# Reading the interface between an antibody Fv and ComFB

The starting design is an antibody Fv that sits across a largely helical face of ComFB, a competence protein from Bacilli. Every structure and every effect on binding described here is predicted by a model, not measured.

Target: MLTNVMENVARRALQNLIERGYDGCTCERCQNDILAIALNHLPPQYSASPAGEVYIKAKMLEDQAAVDVMQELARAMEIVREHKRHA

Starting design: VH: QITLKESGPTLVKPTQTLTLTCTFSGFSVSSSIFQVSWIRQPPGKALEWLALILAADMTYNNPSLKSRLTVTKDTSKNQVVLTMTNMDPVDTATYYCARQNAFFIFNYWGQGTLVTVSS VL: DIQMTQSPSSLSTSVGDRVTITCRASQGISDRLAWYQQKPGKAPKLLIYEASTLYSGVASRFSGSGSGTDFTFTISSLQPEDVATYFCQQDYRGPSTFGQGTKLEIK

Backbone model:
Amino acid sequence: MLTNVMENVARRALQNLIERGYDGCTCERCQNDILAIALNHLPPQYSASPAGEVYIKAKMLEDQAAVDVMQELARAMEIVREHKRHA
Amino acid sequence: QITLKESGPTLVKPTQTLTLTCTFSGFSVSSSIFQVSWIRQPPGKALEWLALILAADMTYNNPSLKSRLTVTKDTSKNQVVLTMTNMDPVDTATYYCARQNAFFIFNYWGQGTLVTVSS
Amino acid sequence: DIQMTQSPSSLSTSVGDRVTITCRASQGISDRLAWYQQKPGKAPKLLIYEASTLYSGVASRFSGSGSGTDFTFTISSLQPEDVATYFCQQDYRGPSTFGQGTKLEIK
Repeated sequence: MLTNVMENVARRALQNLIERGYDGCTCERCQNDILAIALNHLPPQYSASPAGEVYIKAKMLEDQAAVDVMQELARAMEIVREHKRHA
Repeated sequence: QITLKESGPTLVKPTQTLTLTCTFSGFSVSSSIFQVSWIRQPPGKALEWLALILAADMTYNNPSLKSRLTVTKDTSKNQVVLTMTNMDPVDTATYYCARQNAFFIFNYWGQGTLVTVSS
Repeated sequence: DIQMTQSPSSLSTSVGDRVTITCRASQGISDRLAWYQQKPGKAPKLLIYEASTLYSGVASRFSGSGSGTDFTFTISSLQPEDVATYFCQQDYRGPSTFGQGTKLEIK
């Protein structure tokens, strides 16, 4: 099954940031807007196997090359907080 | 090789404001990819996460201490600064800065600095 | 906040012995648990993340297992340099919280 590991990492990291005191809207629409903005600024990391997924995730978590998932999410969260598309 | 080092006063009186600085070395941090948390460890007790700072001064504080903590980043000096108001003897601890990954796992730590709060 | 409870609080054993330390979360945390080693006067060192994945450069005698609420850390054959305090950390929900640690000594 084809999987974008970057999407899975971003979803997990978003939950972690929300849990640490994000004060904007956390409805599904706003979360999807945050993810779309952030993921469009992050390189996709596709894998077609469970072993490949584990390998890619470990590489991203071990701080050898900077893909700043947290920074792109935080920027996206600020954008959505200021310009949310619902009341 | 990335290294972190905490600096600041080792003794603070109750009610005073603590300011600690975390300095990165071995690498220019000018813009970017470093995400830094402050974590403390009271003597003989568990570690406690305090705050996270990301790029562009985006910050997240432990809700239990939220109003007391301010974290700022000076990329021109490769520094992150923690300010903690209204110190109390229960805040006596070793304070660490640590770099984390997207899952809040701390893979690079400073050596820590002991801050004692007493009259 | 999710409470992390470790046992035992201290442990004294011999070089070559198998060491087992447990960590229990107050609610389910999936596999979102890390183990750290801390020697006196030093910063913690990451050993294991996501319950069972060895961090790069960590000796293979260290291992972890578990999911949900109950987690186990194992040293398969204790070495003299393993004298330290070991503790777990959850990254699942809310502020990261840590166990109070298990002090490991050689008798």

Binder residues carry H: or L: for the heavy or light chain, each numbered sequentially; target residues have no prefix. In CDR-H3, H:F103 lies against V9, R12, K57 and L61, and H:F104 against N16, L17, R20 and M70. CDR-H2 reaches L17, R20, M70 and A74, while the light chain faces charged residues including R12, E19, K57 and E62.

## The charged rim and the helical face

The first design combines H:Q100→L and L:R32→E. H:Q100 grazes M70, and L:R32 rests against R12, another positive charge. It ranks higher than the start and becomes the baseline. The pose shifts and L:E32 forms a salt bridge with R12, while H:L100 still only grazes M70. Turning repulsion into attraction is a plausible explanation, though neither edit is tested alone.

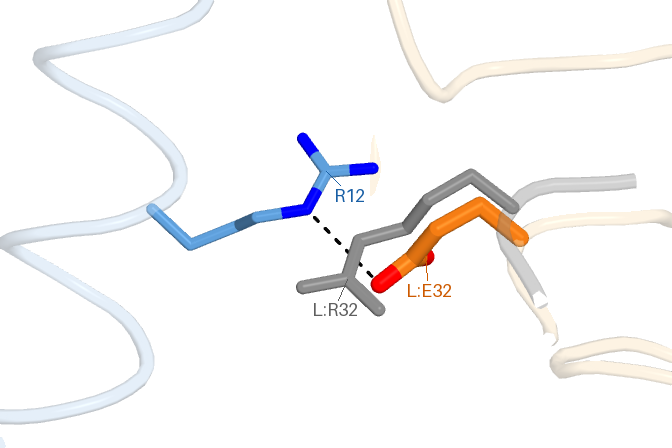
L:R32→E beside R12, with the old side chain gray, the new one orange and the target blue. In every panel, a dashed line is a polar contact in that particular model; the text counts only contacts that most of the models share.

Next come H:F34→L, at a position with no steady target contact, and H:L54→T, where leucine touches L17 and A74. Computed binding goes down sharply, and the baseline stays. The model finds no reliable pose. A small polar threonine may cover this nonpolar patch poorly, or H:F34 may support the loops from within.

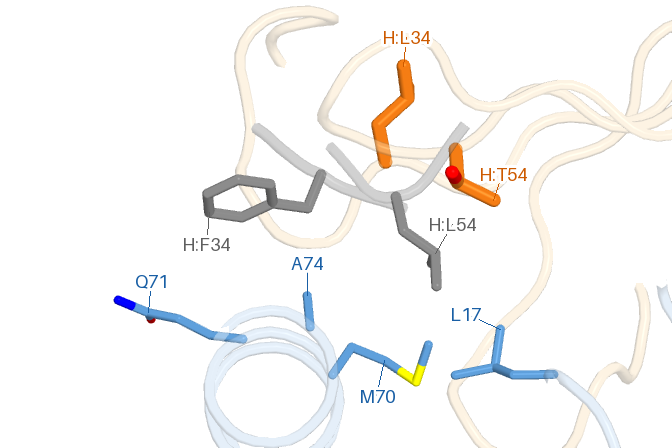
H:L54→T and H:F34→L, shown with L17, M70, Q71 and A74.

H:F104→I is paired with L:S56→K. The phenylalanine nestles among A13, N16, L17, R20 and M70, and the serine hydrogen-bonds to E62. This design ranks far lower and is dropped. Its placement is too uncertain to read contacts from, but a branched isoleucine may fail to fill the space of a flat ring.

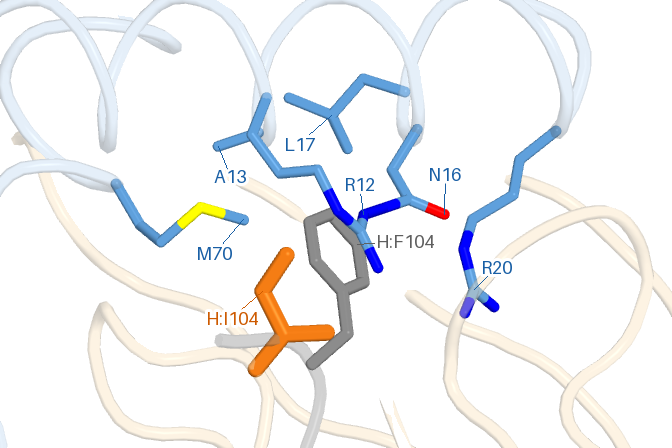
H:F104→I laid onto the baseline pose, among R12, A13, N16, L17, R20 and M70.

## CDR-H2 and CDR-H3 against the helices

H:Y60→F, on its own, removes the hydroxyl from a ring that touches R20, G21 and Y22. The modelled interaction gets much stronger, making this the baseline. H:F60 keeps those neighbours and adds L17. Elsewhere, H:Q35 gains a hydrogen bond to the Q71 backbone and H:D57 loses its salt bridge with R81. Without a hydroxyl to accommodate, the ring probably settles better against nonpolar surface.

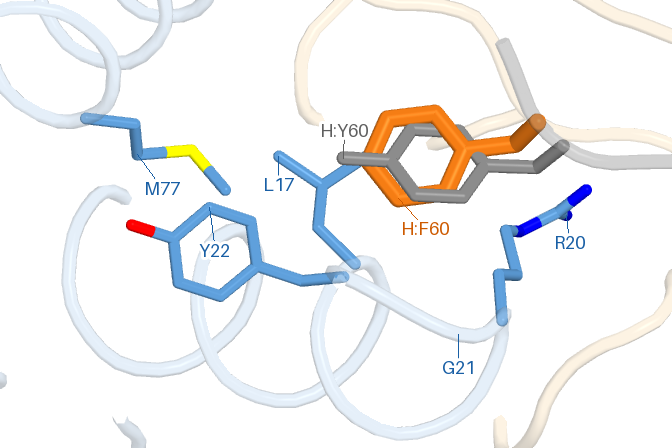
H:Y60→F with L17, R20, G21, Y22 and M77.

H:L52→R and H:F104→Q change a leucine resting on R20 and the ring between L17 and M70. The pair ranks far lower and is set aside. No dependable pose emerges; charge repulsion with R20 and loss of hydrophobic burial are both possible causes.

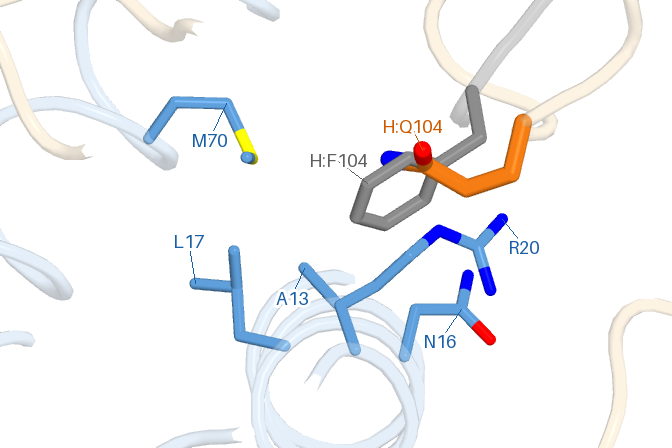
H:F104→Q with A13, N16, L17, R20 and M70.

H:A102→K and H:F103→Y alter adjacent residues. The alanine touches V69 and shares a backbone hydrogen bond with A66, while the phenylalanine meets V9, K57, M60, L61 and A66. Computed binding falls steeply, so neither edit is kept. H:K102 contacts M60 and L61 instead, and H:Y103 retains only V9 and L61. Added bulk and polarity seem to unseat the loop.

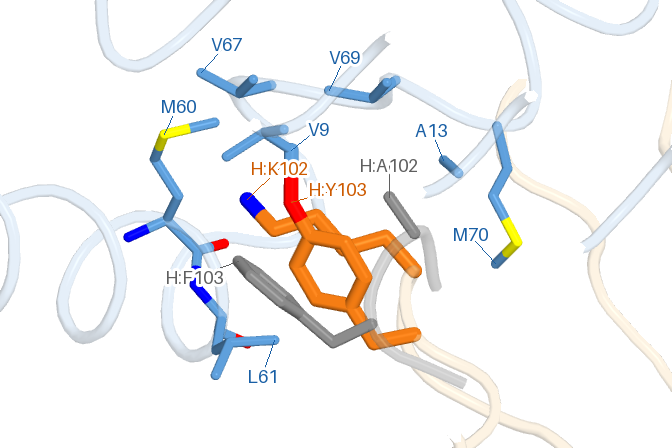
H:A102→K and H:F103→Y near V9, M60, L61 and V69.

Another design joins H:F60→Y, at the ring spanning L17, R20, G21 and Y22, with H:A102→G, beside A66 and V69. It ranks far below the baseline, which stands. The tyrosine trades G21 and Y22 for A74, and the glycine merely brushes L61 and M70. This agrees with the earlier single edit at H:60, though glycine's flexibility may add a cost.

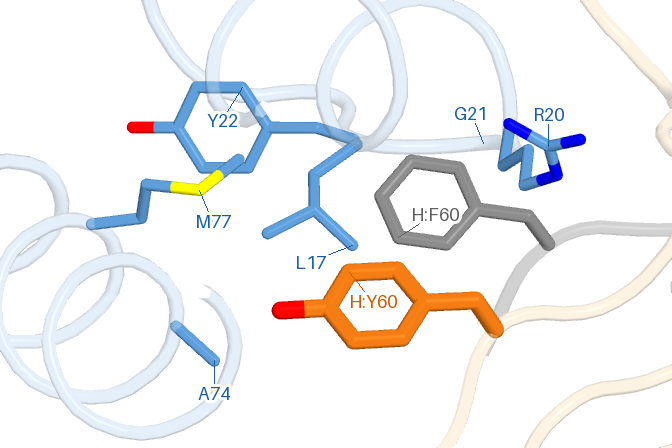
H:F60→Y with L17, R20, G21, Y22, A74 and M77.

H:F103→W alone enlarges the ring held by V9, K57, M60, L61 and A66. The modelled interaction gets much weaker, and phenylalanine stays. Tryptophan loses V9 and A66, and H:Q35 lets go of Q71, suggesting that the larger ring cannot seat as fully and displaces the Fv.

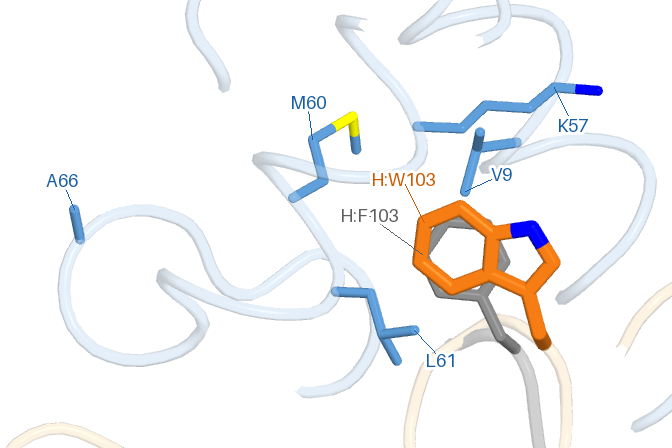
H:F103→W with V9, K57, M60, L61 and A66.

## The periphery and the central loop

H:M58→Q replaces a methionine lying on Y22 and M77, and H:Y108→T a tyrosine in faint contact with E62. Computed binding is essentially unchanged, and the baseline is retained. H:Q58 touches A74 and hydrogen-bonds to its backbone, H:T108 makes no lasting contact, and L:D91 gains a salt bridge with R20. These positions appear tolerant, unless the effects cancel.

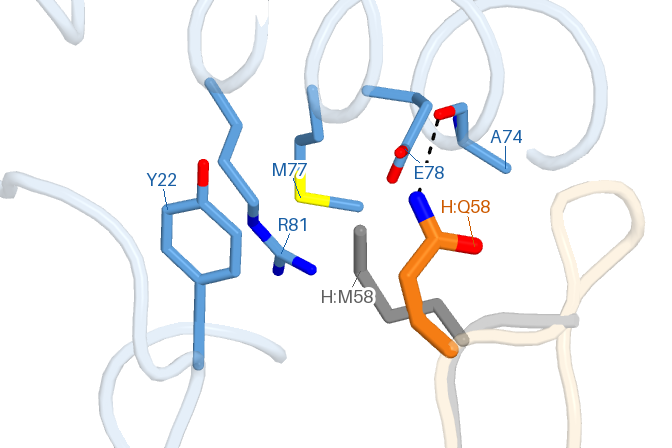
H:M58→Q with Y22, A74, M77, E78 and R81.

H:S30→Q comes with H:F104→N. The serine hardly reaches Q64, whereas the ring contacts A13, N16, L17, R20 and M70. The design ranks lower and is not carried forward. H:Q30 has no steady partner. H:N104 keeps N16 and hydrogen-bonds to R20, which probably does not repay the lost packing on A13, L17 and M70.

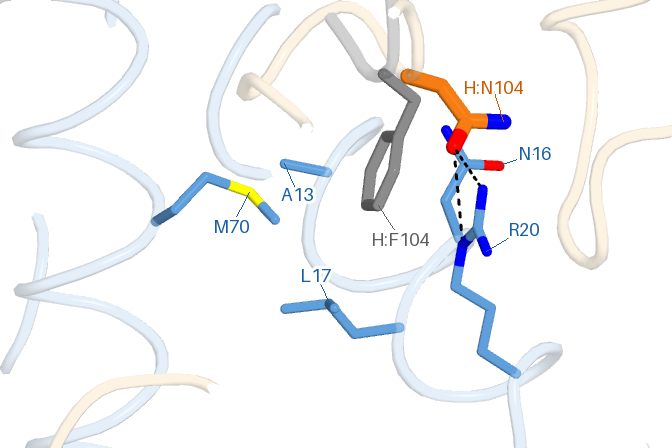
H:F104→N with A13, N16, L17, R20 and M70.

H:N101→M and L:E50→W replace an asparagine against A66 and a glutamate paired with K57. Computed binding goes down by a wide margin, leaving the baseline in place. Both new side chains lie on L61, and the tryptophan also touches K57. The lost salt bridge may matter, as may H:Q35 leaving M70 and Q71.

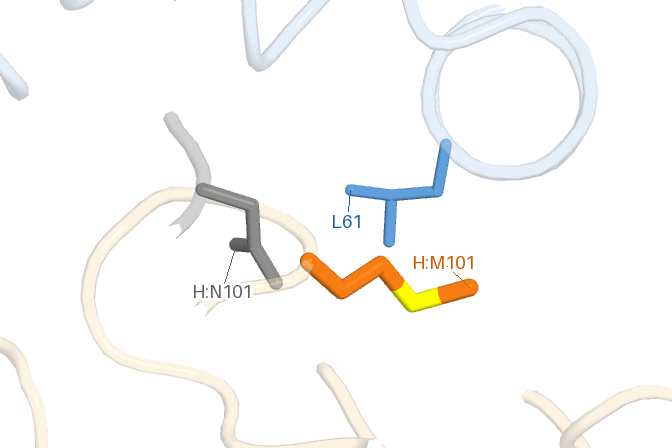
H:N101→M beside L61, with the old binder laid onto the new pose.

H:R99→Y and H:A102→V follow. The arginine hydrogen-bonds to Q64 and leans on V67; the alanine holds A66 and V69. The modelled interaction gets weaker, and both edits are discarded. H:Y99 has no stable contact. H:V102 touches V9, V69 and M70 but lacks the A66 backbone bond, so extra packing apparently fails to offset the missing hydrogen bonds.

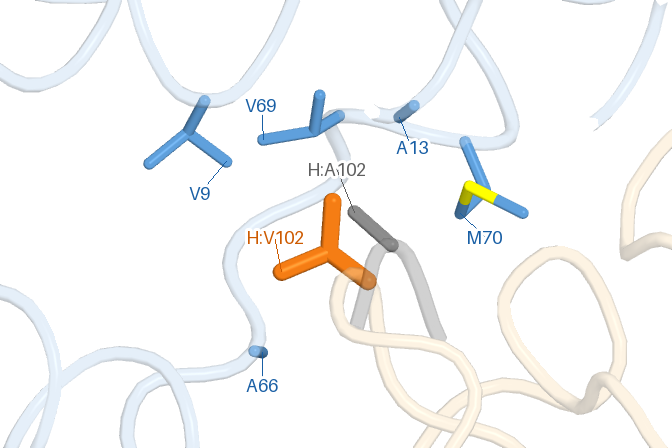
H:A102→V with V9, A13, A66, V69 and M70.

H:F104→Y adds a hydroxyl to the ring between L17 and M70, while L:Y92→F removes one from a residue whose backbone bonds to R12. Together they rank far lower and are dropped. H:Y104 hydrogen-bonds to the R12 and A13 backbone but leaves L17, R20 and M70, and L:F92 only skims R12. The hydroxyl's need for a partner may draw the ring out of its seat.

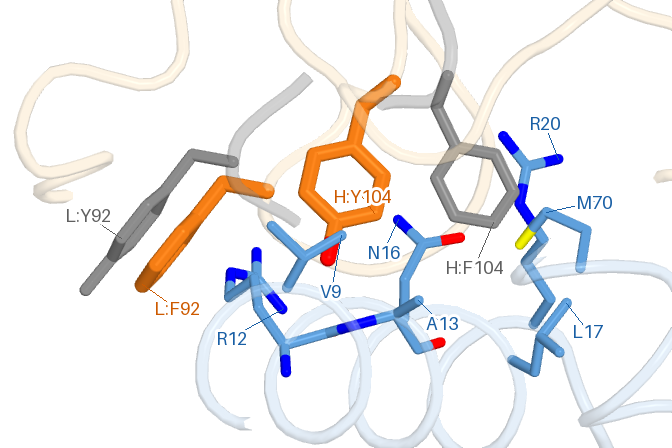
H:F104→Y and L:Y92→F near R12, A13, N16, L17, R20 and M70.

## Around R20 and the flanks of CDR-H3

H:N61→H changes a residue with no consistent target contact, and H:L100→Q restores the starting glutamine where leucine now rests on M70. Computed binding goes up, and both edits enter the baseline. H:H61 lightly touches R20, and H:Q100 brushes V67 and M70. These faint contacts do not explain the gain. It may be indirect, since L:D91 adds a hydrogen bond to N16 and a salt bridge with R20.

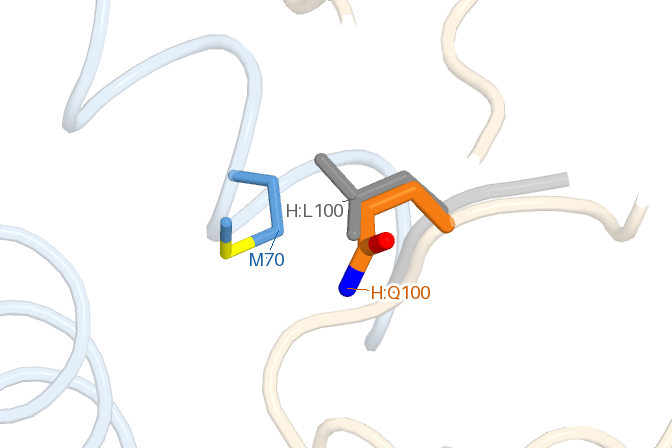
H:L100→Q beside M70.

H:A102→P is combined with H:N107→F. The alanine bonds to the A66 backbone and fits against A66, V69 and M70; the asparagine bonds to the L61 backbone. This design ranks far lower, so the baseline holds. Both bonds vanish: H:P102 keeps M70 and makes a backbone bond to N16, while H:F107 finds no steady contact. Proline lacks an amide hydrogen and restricts the backbone, which may disturb the pairing with A66.

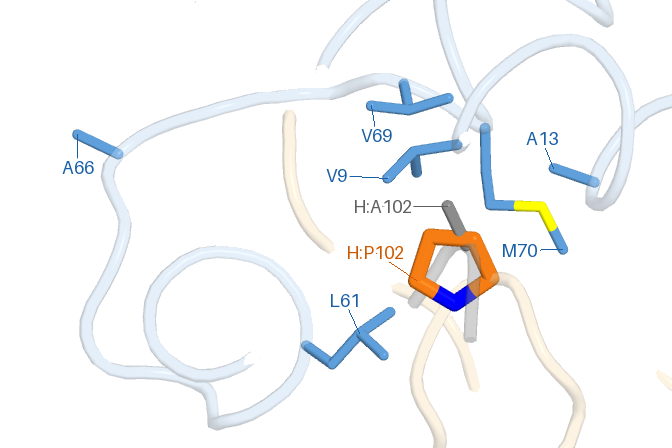
H:A102→P with V9, A13, L61, A66, V69 and M70.

## The interface as a whole

The best design of the series carries H:Y60→F, H:N61→H and L:R32→E. It ranks far higher than the start, and its interface is predicted with confidence.

Final design: VH: QITLKESGPTLVKPTQTLTLTCTFSGFSVSSSIFQVSWIRQPPGKALEWLALILAADMTFHNPSLKSRLTVTKDTSKNQVVLTMTNMDPVDTATYYCARQNAFFIFNYWGQGTLVTVSS VL: DIQMTQSPSSLSTSVGDRVTITCRASQGISDELAWYQQKPGKAPKLLIYEASTLYSGVASRFSGSGSGTDFTFTISSLQPEDVATYFCQQDYRGPSTFGQGTKLEIK

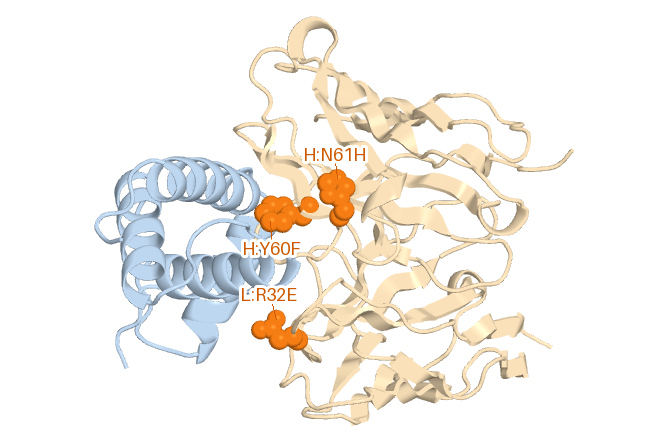
The final complex, with the target pale blue, the binder pale orange and side chains that differ from the start as orange spheres.

The predictions favor an interface built on plain phenylalanine rings: H:F60 against L17 and R20 to Y22, H:F103 among V9, M60 and L61, and H:F104 between L17 and M70. Single edits support phenylalanine over tyrosine at H:60 and over tryptophan at H:103. Every design replacing H:F104 or the small, backbone-paired H:A102 ranks lower, though each also carries a second edit.

Around this core, the favored designs match the target's charges, with L:E32 at R12, L:E50 at K57 and L:D91 at R20, and keep leucines at H:52 and H:54. H:58 and H:108 appear to leave room for variation. The predictions argue against hydroxyls, polar replacements or extra bulk at the core rings, against disturbing the backbone at H:102, and, more tentatively, against positive charge facing R12 or R20.